The target is a copper-binding protein from Pluralibacter.

Target sequence: MTSAHAETSASAQPQPAAAVYRIHGVVKATAPGAVTLAHEAVPELQWPAMTMPFTLASGLTPPPLKVDQAVEADVSLVDGRYVITAIRPRG

Starting antibody Fv, numbered sequentially along each chain: VH: EVQLVESGAEVKKPGSSVKVSCKASGYIPINSITHWVRQAPGQGLEWMGGIINLLGIPYYAQKFQGRVTITADESTSTAYMELSSLRSEDTAVYYCARYVLLPKTYKVVWGQGTTVTVSS VL: QSALTQPASVSGSLGQSVTISCTGTSSNIGGFGYVSWYQQHPGKAPNLMIYETNRASGVSNRFSGSKSGNTASLTISGLQAEDEADYYCSSWDDSEGKVFGGGTKLTVL

Modelled complex:
């Protein structure tokens, strides 16, 4: 019987414990399980204002998202992806 | 243990271009961000732009927009910065830096710097 | 012309404390712009000392950062000979991206 069933991938990186970044932006595209936001700067991540894709978390049921809709999103880094864990319209 | 090694010094004529490479060795988290910073002789640090390595998405300081191109090749762990239309004022040391935000540490690793001299 | 203003030089004696100031605007230090401090010895790349109010990994607790309004400060206590270097502040500006101060030369007497 072998005991070495799980080996960590050499590229795996431990995630920060539950860090959540609040991101404000405008929807530019939608796809199954993903949304592209033109977002404001995120100083905590050293990001300028820019447009980039985000993955929607498994099991998230977002409100209907339309192109050019202003939103606020809660984002975490999960398994090498920036994942939206909550998203809502912004007034 | 993590190191960034930049390409060697360059001497260039005005009007030409230079492309500096920045190769990472050791274990760097996939979520890192590469910035390019230059320093003219006797002067301070000047940010040129950066790239989100994971996404390949570059961004540029307004001063350099249109003259600088930043790319990354994650298969070789190498980032590149190309500056075109060189002038004597572009004579500087060019640094790459990788920023890594971790829950217990904030880490930045710097290359050794690449001296670029622009003279006629 | 640097976006952030630092004194050109400061000095202090071994064992004493010095403070280096960094003044910006509401579009950077005074707003959402996080402040970082870098140490640079001659001929070397810069080295991160402080990110906002946190010391970088491996940095002595003699180094501390603070911020009030549009001004950030780096304080170095218990000055040692190896602290003699150039020090740069940096922040994220709403429109300019990452900005640096002009640098401060610290002389240890």
């Amino acid at each position: 019987m072998t005991s070495a069933h799980a080996e960590t991938s050499a590229s795996a990186q431990p995630q920060p414990a539950a860090a959540v970044y609040r991101i404000h932006g405008v929807v530019k595209a939608t796809a199954p399980g993903a949304v592209t936001l033109a977002h404001e700067a995120v100083p905590e991540l050293q990001w300028p204002a820019m447009t980039m894709p985000f993955t929607l978390a498994s099991g998230l049921t977002p409100p209907p998202l339309k192109v050019d809709q202003a939103v606020e999103a809660d984002v975490s880094l999960v398994d090498g992806r920036y994942v939206i864990t909550a998203i809502r319209p912004r007034g | 243990e993590v190191q960034l090694v930049e390409s060697g010094a360059e001497v260039k004529k005005p009007g030409s271009s230079v492309k500096v490479s920045c190769k990472a060795s050791g274990y760097i988290p996939i979520n890192s961000i590469t910035h390019w910073v230059r320093q003219a002789p006797g002067q301070g640090l000047e940010w040129m732009g950066g790239i989100i390595n994971l996404l390949g998405i570059p961004y540029y300081a307004q001063k350099f927009q249109g003259r600088v191109t930043i790319t990354a090749d994650e298969s070789t762990s190498t980032a590149y910065m190309e500056l075109s239309s060189l002038r004597s004022e572009d004579t500087a040391v060019y640094y790459c830096a990788r920023y890594v935000l971790l829950p217990k540490t904030y880490k930045v690793v710097w290359g050794q710097g690449t001296t670029v001299t622009v003279s006629s | 012309q640097s976006a952030l203003t630092q004194p050109a030089s400061v000095s202090g004696s071994l064992g004493q404390s010095v403070t280096i100031s960094c003044t910006g605007t509401s579009s950077n230090i005074g707003g959402f712009g996080y402040v970082s401090w870098y140490q640079q010895h001659p001929g070397k790349a810069p080295n991160l000392m402080i990110y906002e109010t946190n010391r970088a990994s491996g940095v002595s607790n003699r180094f501390s950062g603070s911020k009030s309004g549009n001004t950030a400060s780096l304080t170095i206590s218990g000055l040692q000979a190896e602290d003699e270097a150039d020090y740069y502040c940096s922040s994220w500006d709403d429109s300019e991206g990452k900005v640096f101060g002009g640098g401060t030369k610290l002389t240890v007497l």

All structures here are predicted, and every effect on binding is judged from those models rather than measured.

With glycine in place of heavy-chain Pro103, predicted binding weakens. This CDR-H3 proline has no steady contact with the target, and the variant cannot be placed with confidence, so contacts don't explain the loss. Glycine may simply leave the loop too flexible.

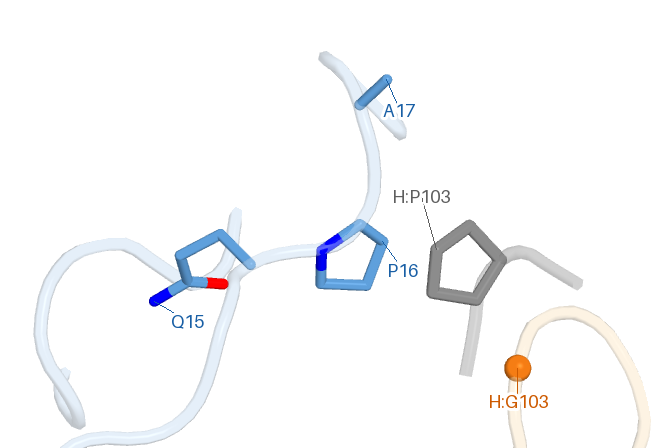
Glycine (orange) in place of heavy-chain Pro103 (gray), overlaid on the earlier pose, with target Gln15, Pro16 and Ala17 in blue. Only one of the repeated predictions is pictured each time, with dashes for its possible hydrogen bonds; the text goes by what most predictions agree on, which may be fewer bonds.

In models of the complex, the variant with tryptophan in place of heavy-chain Ile52 binds less favorably than the running best. The isoleucine, in CDR-H2, rests against target Trp47 and Met50. The variant has no reliable pose, but a plausible reading is that an indole is too bulky for that space.

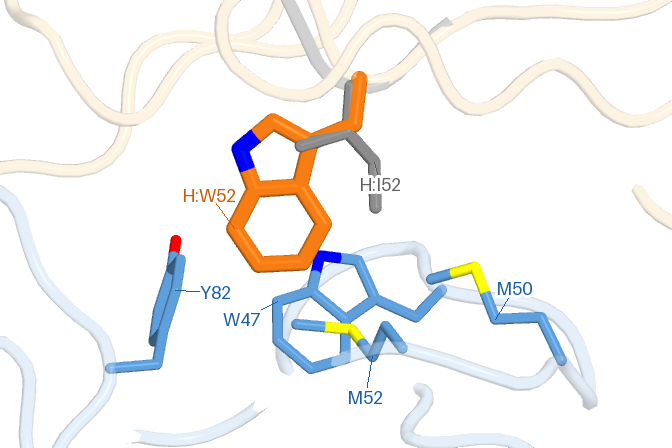
Tryptophan in place of heavy-chain Ile52, overlaid on the earlier pose, with target Trp47, Met50, Met52 and Tyr82.

The next round puts valine in place of light-chain Trp92, and the predicted verdict is a loss. This CDR-L3 tryptophan lies across target Gln46, Trp47 and Pro48. Valine probably cannot span that stretch, though the variant's placement is too uncertain to show what remains.

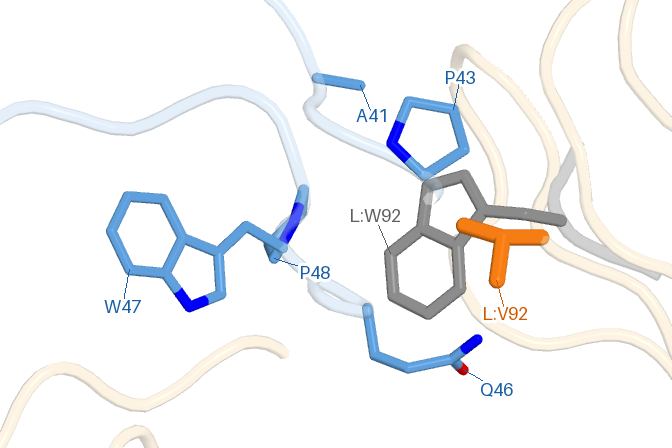
Valine in place of light-chain Trp92, overlaid on the earlier pose, with target Gln46, Trp47 and Pro48.

A variant with tyrosine in place of light-chain Phe32 and serine in place of light-chain Asp94 far outperforms the running best in predicted binding. In CDR-L1, the phenylalanine only grazes target Pro43, whereas tyrosine, with its added hydroxyl, sits against target Ala41 and hydrogen-bonds to its backbone. In CDR-L3, the aspartate has no steady partner and serine just brushes target Ala49. Heavy-chain Trp47, Ile52 and Leu55 also pick up target Pro48, Met52 and Tyr82, respectively. The swaps arrive together, so neither can take the credit alone, and both carry forward.

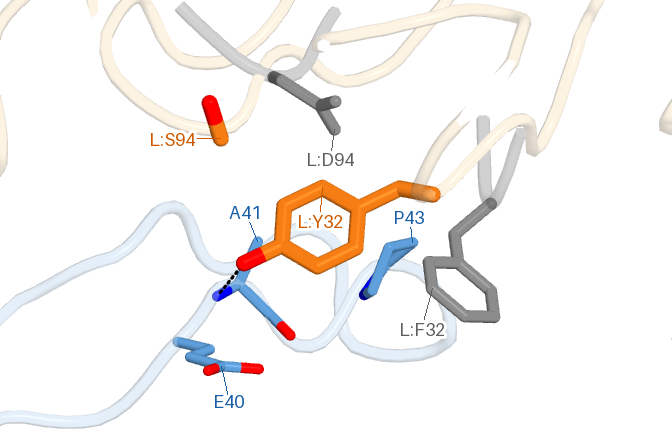
Tyrosine and serine in place of light-chain Phe32 and Asp94, with target Glu40, Ala41 and Pro43.

As for phenylalanine in place of heavy-chain Tyr27 together with threonine in place of heavy-chain Tyr99, predicted binding suffers badly. Tyr27, in CDR-H1, makes no lasting contact, while Tyr99, in CDR-H3, leans on target Gln46. Losing that ring could matter, but the pose is uncertain and the two effects cannot be separated.

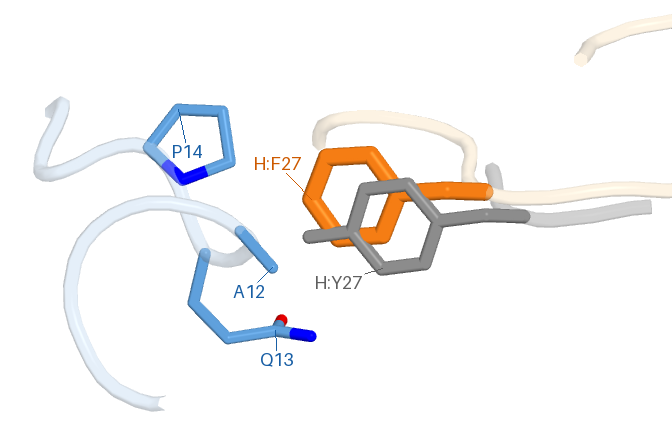
Phenylalanine in place of heavy-chain Tyr27, overlaid on the earlier pose, with target Ala12, Gln13 and Pro14.

Relative to the running best, aspartate in place of light-chain Asn28 is predicted to disfavor complex formation. Neither residue engages the target from this CDR-L1 position, yet heavy-chain Ile52 loses target Met52. The effect is presumably indirect.

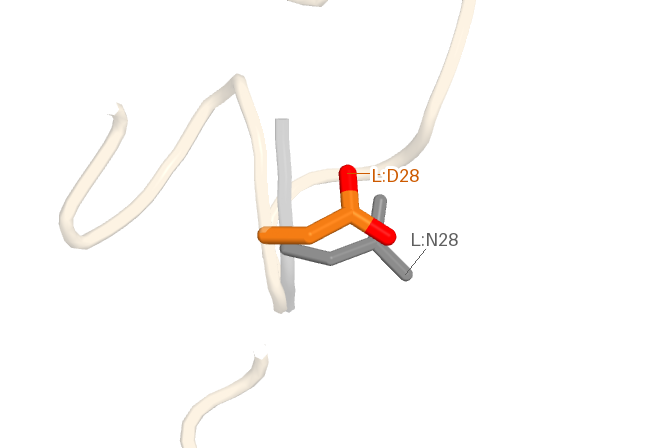
Aspartate in place of light-chain Asn28, with no target residue near enough to draw.

With valine in place of heavy-chain Tyr59, modelled binding weakens sharply. In the running best, this CDR-H2 tyrosine hydrogen-bonds to the backbone of target Gln46 and covers target Pro48 and Met50. Valine, short and without a hydroxyl, keeps only Pro48, and heavy-chain Ile52 loses target Met52. New contacts from heavy-chain Asn31 to target Tyr82 and heavy-chain Ile33 to target Trp47 apparently don't compensate.

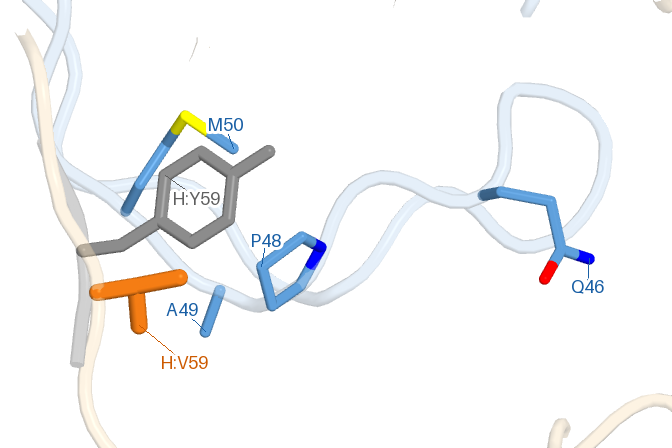
Valine in place of heavy-chain Tyr59, with target Gln46, Pro48, Ala49 and Met50.

In the modelled complex, the variant with tryptophan in place of heavy-chain Tyr59 binds less favorably than the running best. It too keeps only target Pro48. Heavy-chain Asn31 gains target Leu77, but heavy-chain Trp47 leaves Pro48 and light-chain Tyr32 loses its bond to target Ala41. The cost is smaller than with valine, which suggests that a ring helps but that tyrosine's shape and hydroxyl matter too.

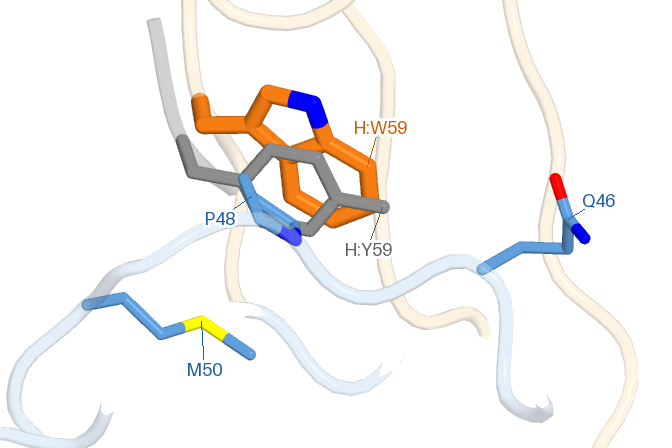
Tryptophan in place of heavy-chain Tyr59, with target Gln46, Pro48 and Met50.

Next come valine in place of heavy-chain Ile52 and tyrosine in place of heavy-chain Leu101, and the computed verdict is a large loss. Ile52 nestles among target Trp47, Met50 and Met52, while Leu101, in CDR-H3, meets target Leu45. Shrinking one side chain or enlarging the other could spoil a close hydrophobic fit, but with paired swaps and no trustworthy pose we cannot say which.

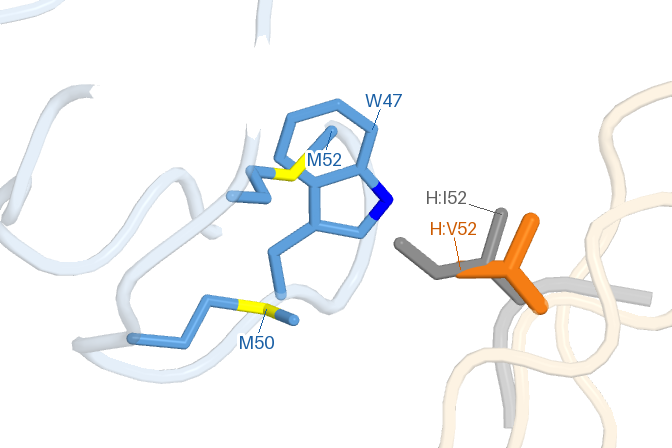
Valine in place of heavy-chain Ile52, overlaid on the earlier pose, with target Trp47, Met50 and Met52.

The variant with arginine in place of light-chain Gly31 outperforms the running best in predicted binding. Glycine offers the target nothing steady here, whereas arginine reaches from CDR-L1 to form a salt bridge with target Glu40. Light-chain Tyr32 now hydrogen-bonds to the same glutamate, and light-chain Trp92 gains target Ala41. Heavy-chain Ile52 loses target Met50, and light-chain Tyr34 its hydrogen bond to target Glu44, but pairing the charges seems to outweigh that. The arginine is kept.

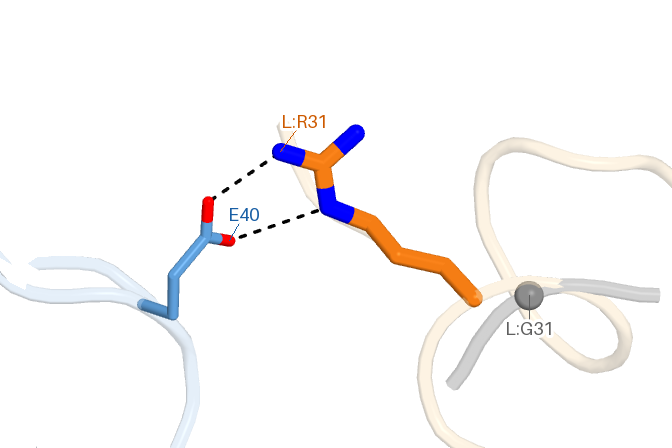
Arginine in place of light-chain Gly31, with target Glu40.

As for serine in place of heavy-chain Pro103, predicted binding is essentially unaffected. Where proline has no steady contact, serine skims target Ala17. The pose shifts: heavy-chain Ile52 recovers target Met50, while heavy-chain Tyr59 loses its bond to target Gln46 and light-chain Tyr34 comes off target Glu44. Proline stays, though it seems dispensable, and the earlier loss may be peculiar to glycine.

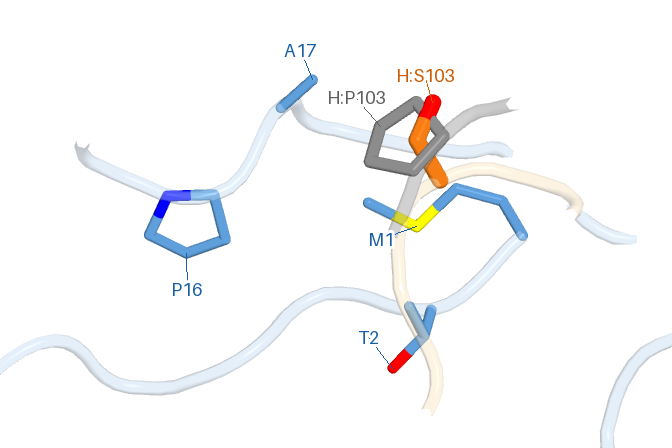
Serine in place of heavy-chain Pro103, with target Met1, Thr2, Pro16 and Ala17.

Relative to the running best, serine in place of heavy-chain Leu54 is predicted to favor complex formation. The CDR-H2 leucine merely rests on target Gly80. Serine keeps that contact and adds a hydrogen bond to the glycine's backbone, and heavy-chain Ile30 settles against Gly80 too. A glycine presents little but backbone, which is probably why a small polar partner suits it. This swap carries forward.

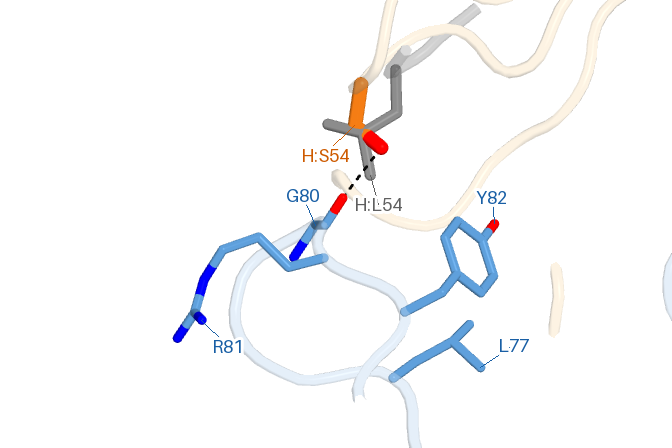
Serine in place of heavy-chain Leu54, with target Leu77, Gly80, Arg81 and Tyr82.

With tryptophan in place of heavy-chain Tyr106, computed binding weakens. The CDR-H3 tyrosine both touches and hydrogen-bonds to target Gln46. Tryptophan spreads over target Glu44, Leu45 and Gln46 but drops the bond, while heavy-chain His35 and Leu101 lose their packing against Gln46 and Leu45, respectively. The larger ring seems to gain surface at its neighbors' expense.

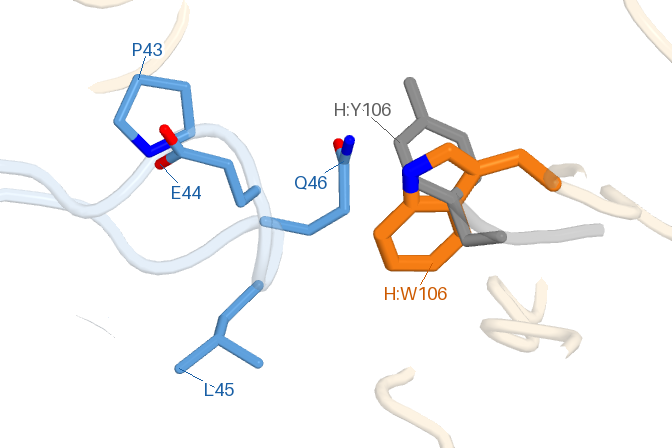
Tryptophan in place of heavy-chain Tyr106, with target Pro43, Glu44, Leu45 and Gln46.

In models of the complex, the variant with arginine in place of light-chain Tyr32 binds far less favorably than the running best. Tyrosine bonds to target Glu40 and lies against target Ala41, whereas arginine makes only glancing contacts and forms no salt bridge despite the nearby glutamates. The pose shifts, and although light-chain Tyr34 regains its bond to target Glu44, heavy-chain Ile52 loses target Met52 and heavy-chain Ser54 its bond to target Gly80. Positive charge appears to be no substitute for a well-seated ring.

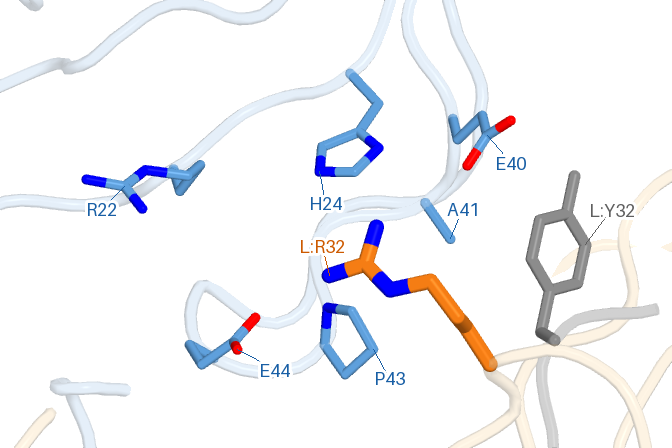
Arginine in place of light-chain Tyr32, with target Arg22, His24, Glu40, Ala41, Pro43 and Glu44.

The next round puts valine in place of heavy-chain Ile57 and asparagine in place of heavy-chain Leu101, and the predicted verdict is a large loss. In CDR-H2, Ile57 presses on target Met52, while valine only grazes target Met50. Asparagine trades leucine's hydrophobic contact with target Leu45 for a hydrogen bond to the backbone of target Glu44. The pose shifts, and heavy-chain Ser54 loses its bond to target Gly80. Lost nonpolar packing is a likely cause, at either position or both.

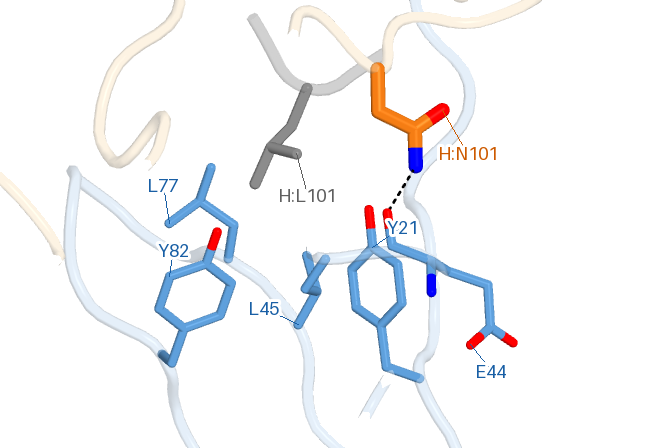
Asparagine in place of heavy-chain Leu101, with target Tyr21, Glu44, Leu45, Leu77 and Tyr82.

Relative to the running best, isoleucine in place of heavy-chain Pro58 is predicted to strongly disfavor complex formation. The proline only brushes target Met50, and isoleucine has no steady contact. Nearby, however, heavy-chain Ile52 exchanges target Met52 for Met50, and heavy-chain Ser54 loses its bond to target Gly80. The proline may be holding CDR-H2 in shape.

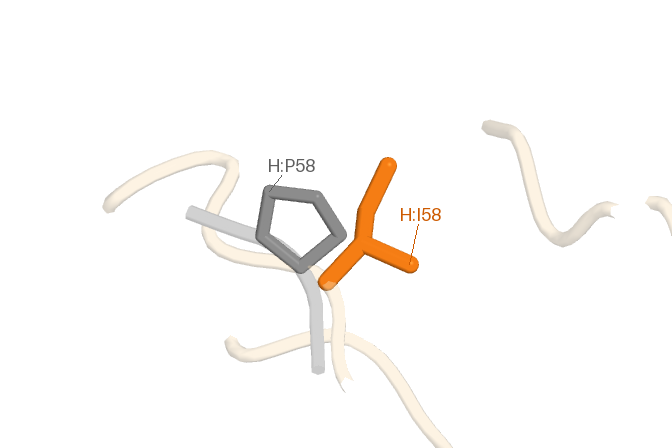
Isoleucine in place of heavy-chain Pro58, with no target residue near enough to draw.

With glutamate in place of heavy-chain Tyr99, predicted binding weakens greatly. Tyrosine's contact with target Gln46 disappears and the antibody adopts a different pose, in which glutamate scarcely reaches target Thr51 and Met52. A charged side chain where a ring once packed may be incompatible with the original fit.

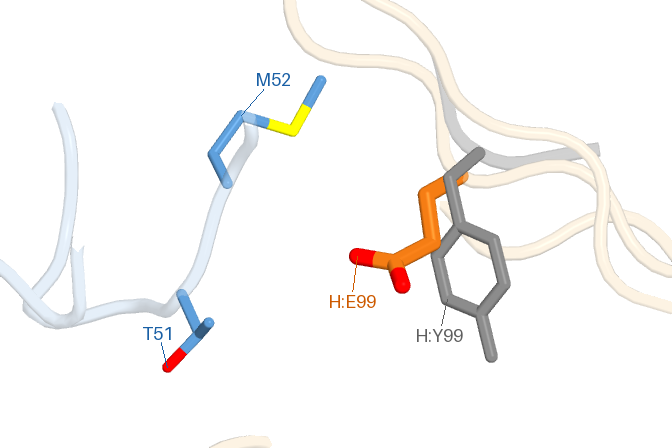
Glutamate in place of heavy-chain Tyr99, with the earlier binder overlaid on the new pose beside target Thr51 and Met52.

The best design overall carries light-chain Arg31, Tyr32 and Ser94 and heavy-chain Ser54. Its predicted binding is far better than that of the start, and its interface is modelled with confidence.

Final sequence: VH: EVQLVESGAEVKKPGSSVKVSCKASGYIPINSITHWVRQAPGQGLEWMGGIINSLGIPYYAQKFQGRVTITADESTSTAYMELSSLRSEDTAVYYCARYVLLPKTYKVVWGQGTTVTVSS VL: QSALTQPASVSGSLGQSVTISCTGTSSNIGRYGYVSWYQQHPGKAPNLMIYETNRASGVSNRFSGSKSGNTASLTISGLQAEDEADYYCSSWDSSEGKVFGGGTKLTVL

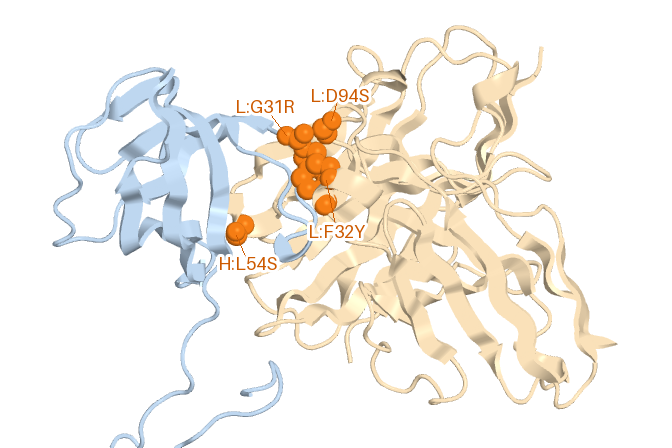
The whole final complex, with the target pale blue, the binder pale orange and the side chains that differ from the start as orange spheres.

The predictions favor a binder that surrounds target Gln46, Trp47 and Pro48 with aromatic rings: light-chain Trp92 and heavy-chain Trp47, Tyr59, Tyr99 and Tyr106. Target Gln46 also takes hydrogen bonds from heavy-chain His35, Tyr59 and Tyr106 and light-chain Lys98. Beside this core, the models prefer medium-sized aliphatic side chains, with heavy-chain Ile52, Leu55 and Ile57 on the patch formed by target Trp47, Met52 and Tyr82, and heavy-chain Leu101 on target Leu45. At the edges they reward specific polar partners: light-chain Arg31 and Tyr32 for target Glu40, and heavy-chain Ser54 for the backbone of target Gly80.

They disfavor replacing the contacting aromatics with small or charged residues, and putting tryptophan where tyrosine or isoleucine already fits. They also favor keeping heavy-chain Pro58 and light-chain Asn28 and avoiding glycine at heavy-chain position 103, even though these positions make little or no contact with the target.